Substitutions in a nanobody against an acylphosphatase-like protein

The target was an acylphosphatase-like domain-containing protein from Neoptera, possibly a single domain of it.

Target sequence: MGVRELQLTSPLVSVEFEVFGYFEGAYFKRYCKEECNKLGVGGWVKTSARGTIIGKLEGPRTRVDQMISWLSYCGSPGSQIDQCRLYNHEYLRRPEFRSFSIRF

Starting nanobody, numbered sequentially along the chain: QVQLQESGGGLVQAGGSLRLSCAASGSISSNNLMGWYRQAPGKEREFVAAIWSSGSAYYADSVKGRFTISRDNAKNTVYLQMNSLKPEDTAVYYCAVQLFDYSSDRYWGQGTQVTVSS

The two are predicted to dock like this:
């Protein structure tokens, strides 16, 4: 049940997200990057002008779904997550990101 | 909307097991994420586990290997099998569902008490 098996059965996807909540002092973007690195999910995250957390995830569907679960329910210590919205879900033939980054 | 009803809580000795259930009724899109949170007295609500309608599951580190989340899509019901229970698992356990349709709404149940005695 190794990484090869997941790659054979899990298509490459991308999705954009917006997370609503309270994130002051919770280092949400740093924890988000760390979780994406753990899962092998590429993309980016930033704080929007209205104070929400926005970004894009790219990776095998199973890993992206795990990251969405983190964004929706878990988050960083001290964060409060009220809602997670997803949009522009796409299937990709090739990866577009080599890593996950925080944007400012 | 969506109404959530938890059941299966109770008093259990350390090392024991409980199975929680949460039945969802109302307008639920096919693509949804159901999960469990818990809140101990004087603490913030913390994430426990979540499961997609596809069956893909995600767990908090504190419960990995001890708790198993599952669901029955025909009944719109999520289950939490809690094994090797510890006193620190004592909390009110809340069910939630996150929809990923036009509303992207999140709904909460009223909670069920789990008490683990030493």
């Amino acid at each position: 049940m190794g990484v090869r098996e997941l790659q054979l059965t899990s298509p490459l996807v991308s999705v954009e997200f917006e997370v609503f909540g309270y994130f002051e002092g919770a280092y949400f973007k740093r924890y988000c990057k760390e979780e994406c690195n753990k899962l092998g999910v590429g993309g980016w995250v930033k704080t929007s002008a209205r104070g929400t957390i926005i970004g894009k995830l790219e990776g095998p569907r199973t890993r992206v779904d795990q990251m969405i679960s983190w964004l929706s329910y878990c988050g960083s210590p001290g964060s409060q997550i009220d809602q997670c919205r997803l949009y522009n879900h796409e299937y990709l033939r090739r990866p577009e990101f080599r890593s996950f980054s925080i944007r400012f | 909307q969506v109404q959530l009803q938890e059941s299966g809580g109770g008093l259990v000795q350390a090392g024991g097991s409980l199975r929680l259930s949460c039945a969802a009724s109302g307008s639920i899109s096919s693509n949804n994420l159901m999960g469990w949170y818990r809140q101990a007295p004087g603490k913030e609500r913390e994430f426990v586990a979540a499961i997609w309608s596809s069956g893909s599951a995600y767990y908090a580190d504190s419960v990995k290997g001890r708790f198993t989340i599952s669901r029955d899509n025909a009944k719109n019901t999520v289950y939490l099998q809690m094994n090797s229970l510890k006193p620190e698992d004592t909390a009110v356990y809340y069910c939630a569902v996150q929809l990923f349709d036009y509303s992207s709404d999140r709904y909460w149940g009223q909670g069920t008490q789990v008490t683990v005695s030493s």

Every structure and binding outcome here was predicted, and nothing was measured.

The first variant carried Leu33→Trp in the nanobody's CDR1. Leucine lay against the target's Ser69 and Tyr73, and its backbone hydrogen-bonded to Tyr73. The substitution hurt predicted binding. No reliable complex emerged, perhaps because the site beside this target helix fitted leucine's shape too closely to accept an indole ring.

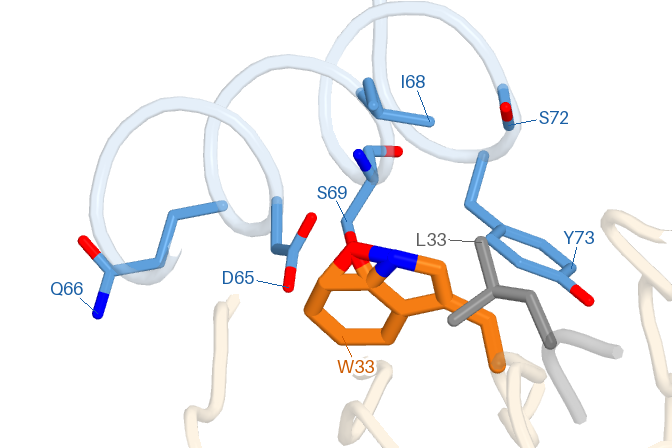
Leu33→Trp near target Ser69 and Tyr73, with the old side chain gray, the new one orange and target residues blue. In every panel, a dashed line is a polar contact in that particular model; the text follows the consensus of the predictions, so the two can differ.

Ser104→Thr altered a CDR3 residue that touched target Gln83 and hydrogen-bonded to it through the backbone. Swapped into the template, still the starting design, threonine impaired modelled binding. The pose became uncertain, and the branched side chain may have restricted the loop beside the target's strand.

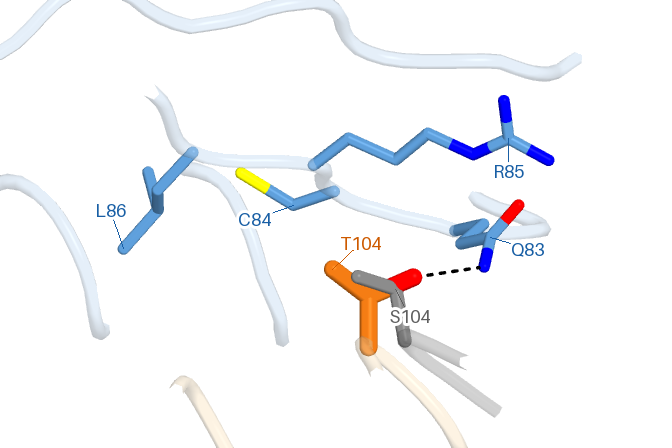
Ser104→Thr near target Gln83 and Arg85.

Phe100→Asn replaced a CDR3 ring that rested on the target's Ile68 and Leu86. It weakened predicted binding. The variant could not be placed with confidence, and a small polar amide was probably a poor partner for these hydrophobic side chains.

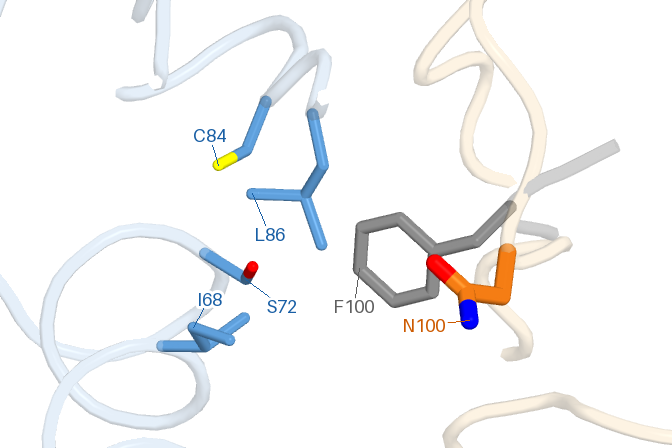
Phe100→Asn laid onto the template's pose, near target Ile68 and Leu86.

Leu33→Val came with Ala57→Thr in CDR2. Leucine contacted target Ser69 and Tyr73, while alanine only grazed Gln66. Between template and variant, the better predicted binder was the template. The variant had no dependable pose. Valine may have been too short, but the two effects could not be separated.

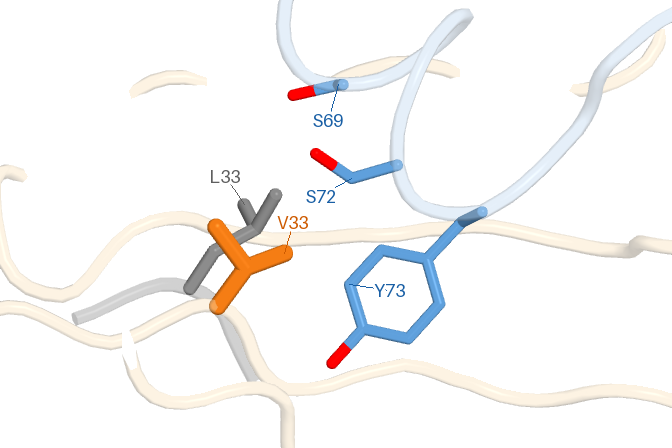
Leu33→Val near target Ser69, Ser72 and Tyr73.

Gly35→Ile added a side chain where the nanobody's CDR1 just brushed target Tyr73. Computed affinity diminished relative to the template. No convincing complex formed, suggesting that glycine had left room the tyrosine needed.

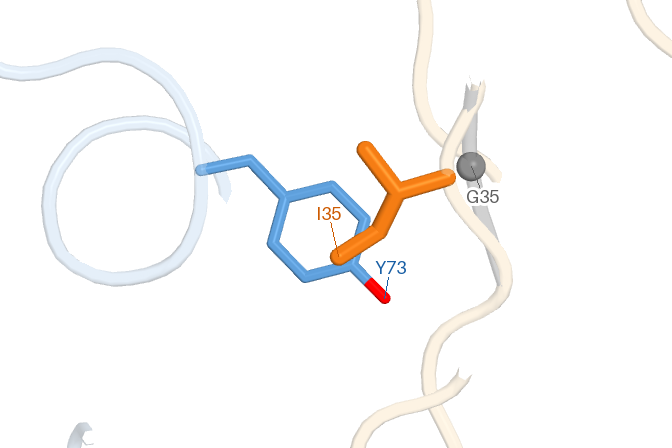
Gly35→Ile laid onto the template's pose, near target Tyr73.

Ser56→Leu in CDR2 was paired with Tyr102→Gly in CDR3. Serine scarcely reached target Thr62 and Asp65, and tyrosine had no persistent target contact. The pair helped predicted binding greatly and gave the new template. Leu56 settled against Thr62, Asp65 and Gln66, while Gly102 made no lasting contact. Covering more of the helix was a plausible cause, although glycine might also have eased the CDR3 conformation, and neither substitution was tested alone.

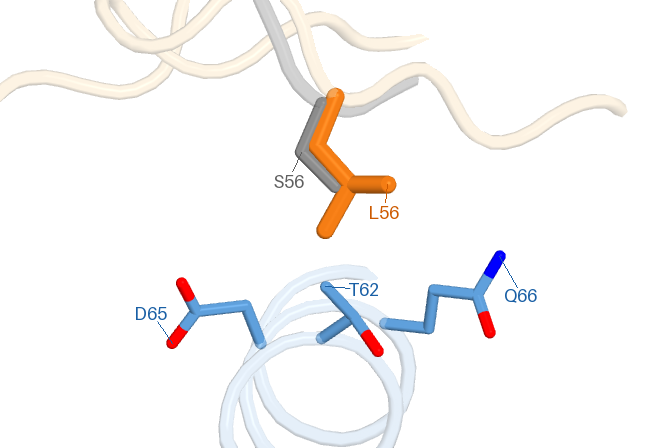
Ser56→Leu near target Thr62, Asp65 and Gln66.

Gln98→Phe changed a CDR3 residue that lay against target Tyr73 and formed a backbone hydrogen bond to it. In this template, phenylalanine severely impaired modelled binding. The pose was unreliable, possibly because a rigid ring could not fit where a slender, neutral amide had.

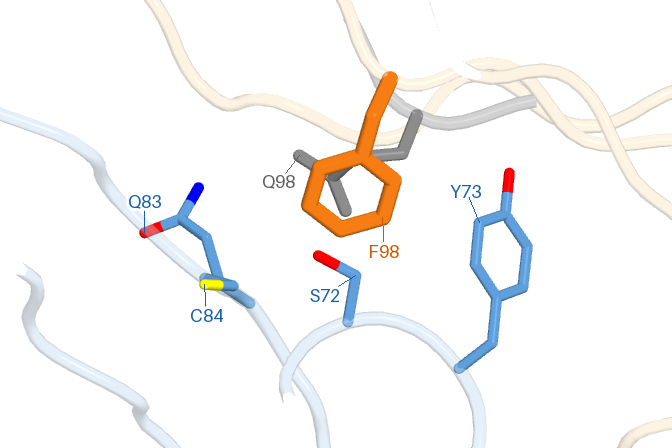
Gln98→Phe near target Tyr73, Gln83 and Cys84.

Tyr58→Met in CDR2 accompanied Val97→Arg in CDR3. Tyrosine hydrogen-bonded to target Glu35 and leaned on Ser69 and Trp70, whereas valine only skimmed Tyr73. Together the substitutions weakened predicted binding sharply. Met58 touched Ser69, Trp70 and Cys74 but had no hydroxyl for Glu35, and Arg97 remained marginal. The hydrogen bonds from nanobody Ala96 to target Tyr73 and from nanobody Arg106 to the target's Ile81 backbone also disappeared. These polar losses probably mattered, though either substitution could have contributed.

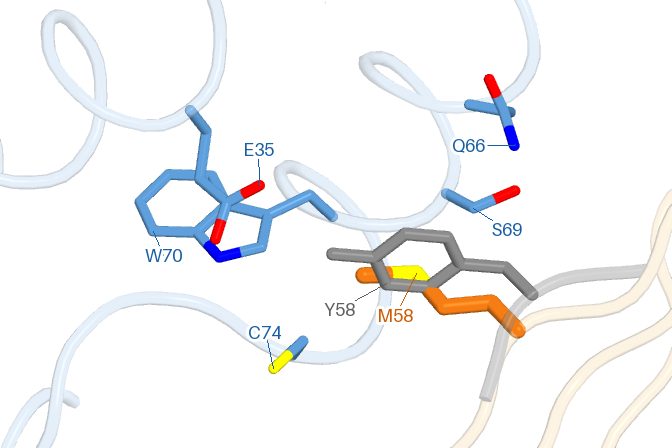
Tyr58→Met near target Glu35, Ser69, Trp70 and Cys74.

Phe100→Val put a smaller hydrophobic residue in place of the ring contacting target Ile68 and Leu86. Of the two designs, the template was predicted to bind far better. Like asparagine, valine gave no trustworthy pose, so the site seemed to need size and reach as well as nonpolar character.

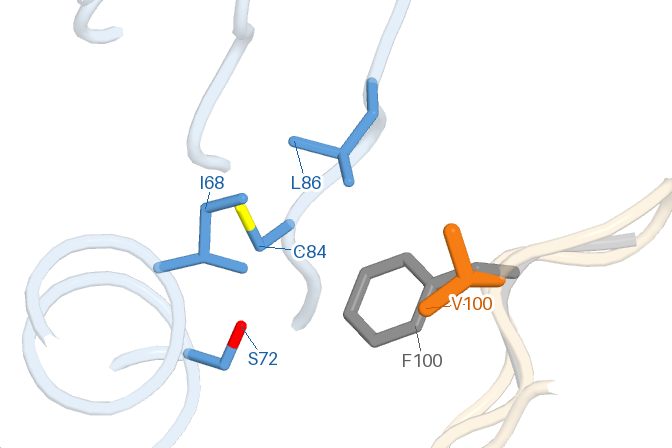
Phe100→Val laid onto the template's pose, near target Ile68 and Leu86.

Ser104→Gly removed a side chain from a residue that now contacted target Gln83 and Arg85, with a backbone hydrogen bond to Gln83. Computed affinity improved, and the variant became the template. Gly104 touched Gln83, Cys84 and Arg85 only lightly, but nanobody Gln98 gained a hydrogen bond to the target's Cys84 backbone, and the backbone of nanobody Ser103 gained one to Arg85. A smaller, more flexible residue probably let the loop settle along the strand, which also fitted the result with threonine.

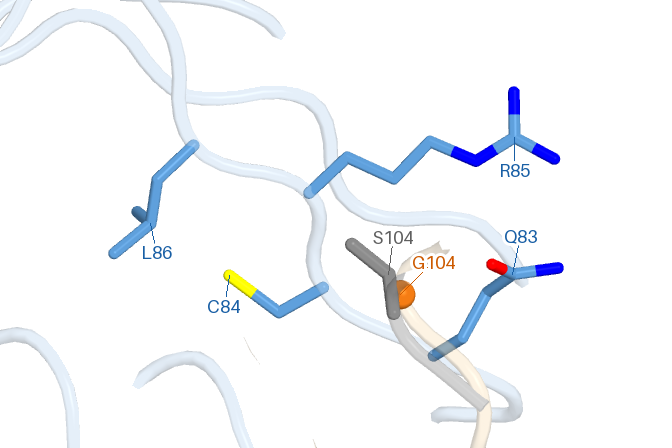
Ser104→Gly near target Gln83, Cys84 and Arg85.

Arg106→Pro replaced a CDR3 side chain that hydrogen-bonded to the target's Ser72 backbone and lay along Tyr73. It hurt predicted binding badly. No reliable arrangement was found. Proline lacked arginine's length and hydrogen-bond donors, and may also have distorted the loop.

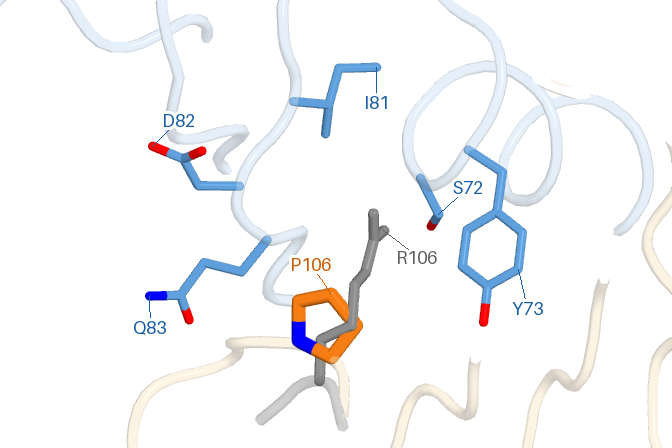
Arg106→Pro laid onto the template's pose, near target Ser72, Tyr73 and Ile81.

Trp52→Phe in CDR2 was combined with Ser103→Asp. Tryptophan covered target Asp65 and Ile68 and hydrogen-bonded to Ser69 and the Asp65 backbone, while serine's backbone bonded to Arg85. Introduced into the template, the pair greatly impaired modelled binding. The pose was uncertain. Losing the indole's surface and hydrogen-bonding ability was a likely cause, but the added negative charge could not be excluded.

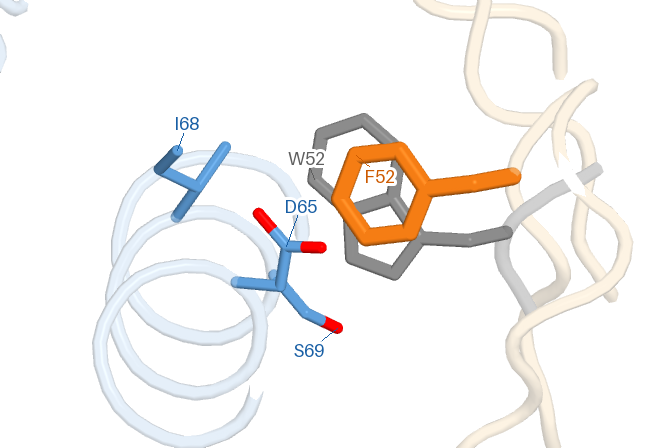
Trp52→Phe near target Asp65, Ile68 and Ser69.

Ser103→Asn was then tried alone at the residue whose backbone bonded to target Arg85. It left predicted binding about as it was, and the template kept serine. Asn103 preserved the bond, and nanobody Gln98 picked up contact with target Cys84. A main-chain interaction could presumably survive an exchange between small, neutral polar residues.

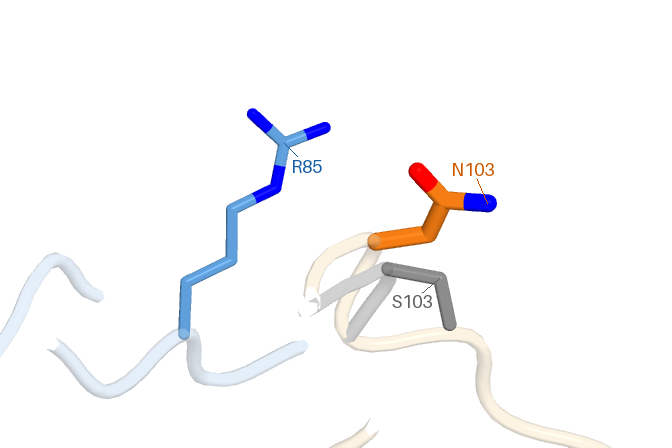
Ser103→Asn near target Arg85.

Arg106→Gln offered a neutral amide in place of the group bonding to the target's Ser72 backbone and flanking Tyr73. The template was by far the better predicted binder. Glutamine yielded no credible pose despite being able to donate hydrogen bonds, which pointed to a need for arginine's reach or charge.

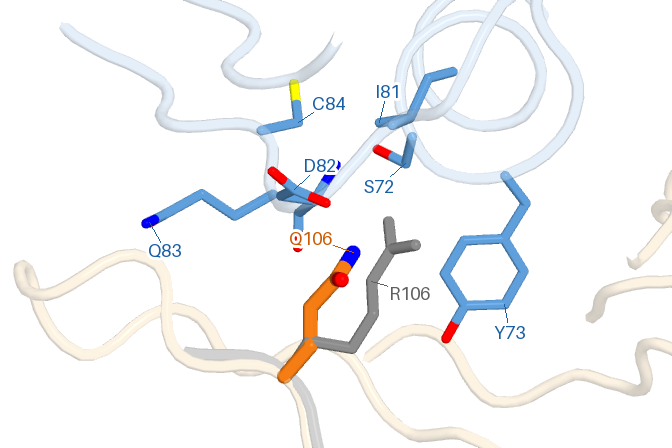
Arg106→Gln laid onto the template's pose, near target Ser72, Tyr73 and Ile81.

Met34→Ile changed a CDR1 residue with only slight contact to target Tyr73. Computed affinity improved, and this variant became the template. Isoleucine touched Tyr73 just as faintly, so the contacts did not explain the gain. It may have steadied the nanobody's own fold.

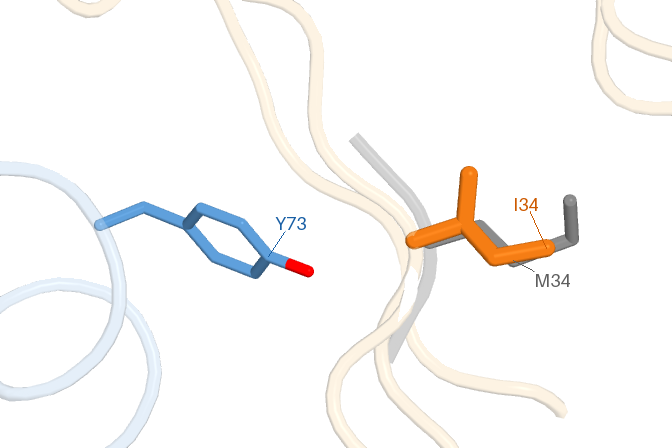
Met34→Ile near target Tyr73.

Ser103→Gly was tested with Arg106→Asn. Serine's backbone bonded to target Arg85, and arginine lay along Tyr73 while bonding to the backbones of Ser72 and Ile81. The combination hurt predicted binding considerably. It had no dependable pose. The earlier results at position 106 made the loss of arginine a likely cause, though glycine's share was unknown.

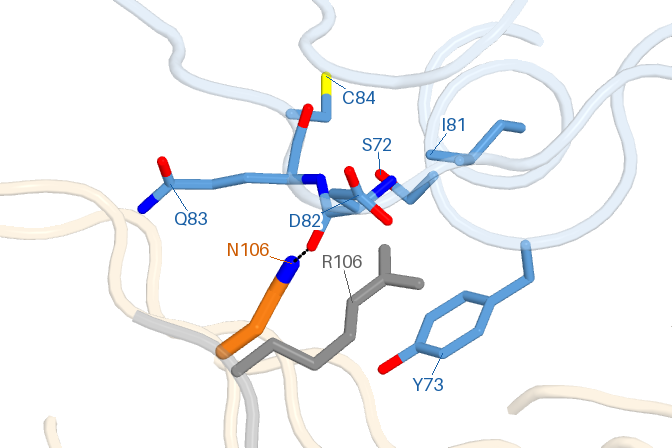
Arg106→Asn near target Ser72, Tyr73 and Ile81.

Leu33→Met placed an unbranched side chain of similar size at the residue contacting target Ser69 and Tyr73. In the template, it strongly impaired modelled binding. Met33 kept both contacts and the backbone hydrogen bond, yet nanobody Leu56 lost touch with target Gln66, and nanobody Ala96 no longer pressed against Tyr73. Taken with the tryptophan and valine variants, this suggested that leucine's particular shape helped seat the wider interface.

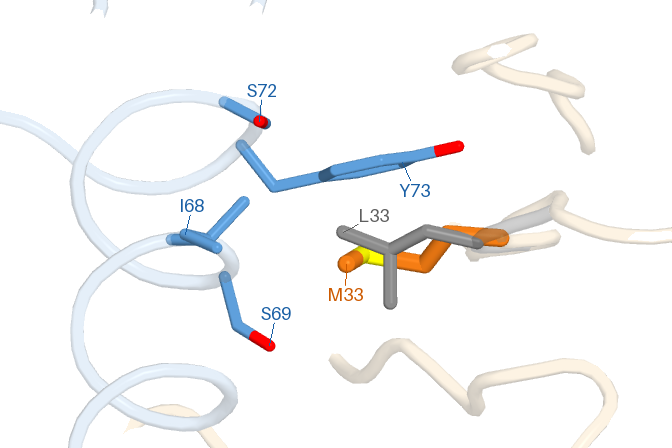
Leu33→Met near target Ser69 and Tyr73.

Val97→Ile came with Gln98→Glu. Valine was in marginal contact with target Tyr73. Glutamine touched Tyr73 and Cys84, bonding to the former through its own backbone and to the backbone of the latter. The pair weakened predicted binding markedly. No reliable complex emerged. Glutamate would have replaced an amide donor with a negative charge beside the target's main chain, although isoleucine may also have contributed.

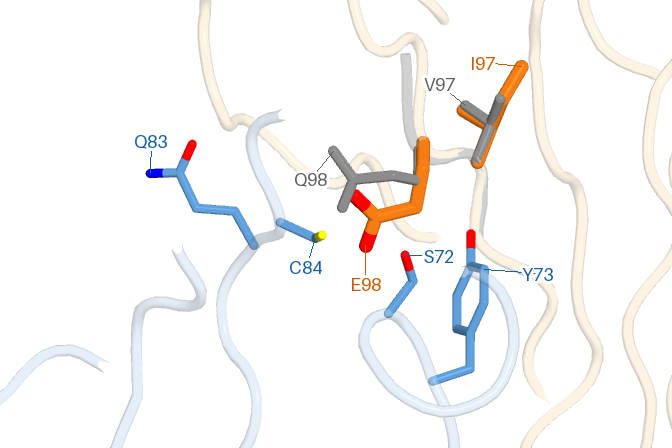
Gln98→Glu and Val97→Ile laid onto the template's pose, near target Tyr73 and Cys84.

The best design overall carried Met34→Ile, Ser56→Leu, Tyr102→Gly and Ser104→Gly. It had a confidently modelled interface and was predicted to bind far better than the starting nanobody.

Final sequence: QVQLQESGGGLVQAGGSLRLSCAASGSISSNNLIGWYRQAPGKEREFVAAIWSSGLAYYADSVKGRFTISRDNAKNTVYLQMNSLKPEDTAVYYCAVQLFDGSGDRYWGQGTQVTVSS

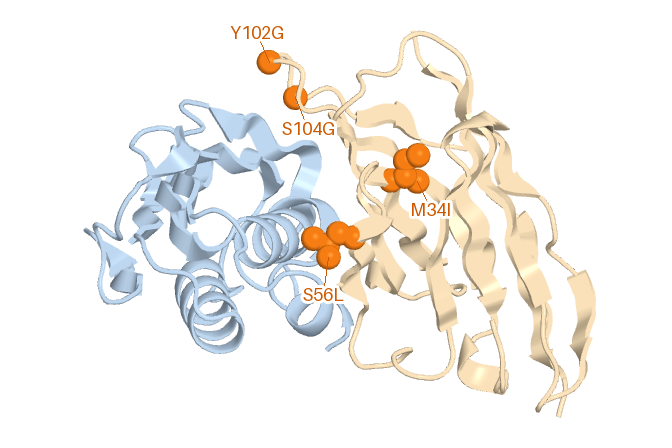
The final complex, with the target pale blue, the nanobody pale orange and side chains that differ from the start as orange spheres.

The predictions favored a binder that enclosed target Tyr73, here with nanobody Leu33, Tyr37, Phe47, Ala50, Ala96, Gln98 and Arg106, with glycine at 35 apparently leaving room. Along the same helix, they favored large side chains able to hydrogen-bond: Trp52 at target Asp65, Ile68 and Ser69, and Tyr58 at Trp70 and nearby Glu35. Leu56 added nonpolar cover over target Thr62, Asp65 and Gln66. The evidence for these three nanobody positions came from paired substitutions.

Toward the target's strand, the predictions favored a large hydrophobic ring at nanobody position 100 for Ile68, Cys84 and Leu86, a neutral amide at 98 for the Cys84 backbone, and arginine at 106 for the Ser72 and Ile81 backbones. Serine or asparagine served at 103, where the main chain met target Arg85. Glycine was preferred at 104 and isoleucine at 34. The changes to avoid were reshaping Leu33, adding bulk at 35, 98 or 104, shrinking Phe100 and replacing Arg106, along with the paired changes that removed Trp52 or Tyr58 or placed an acid at 98 or 103.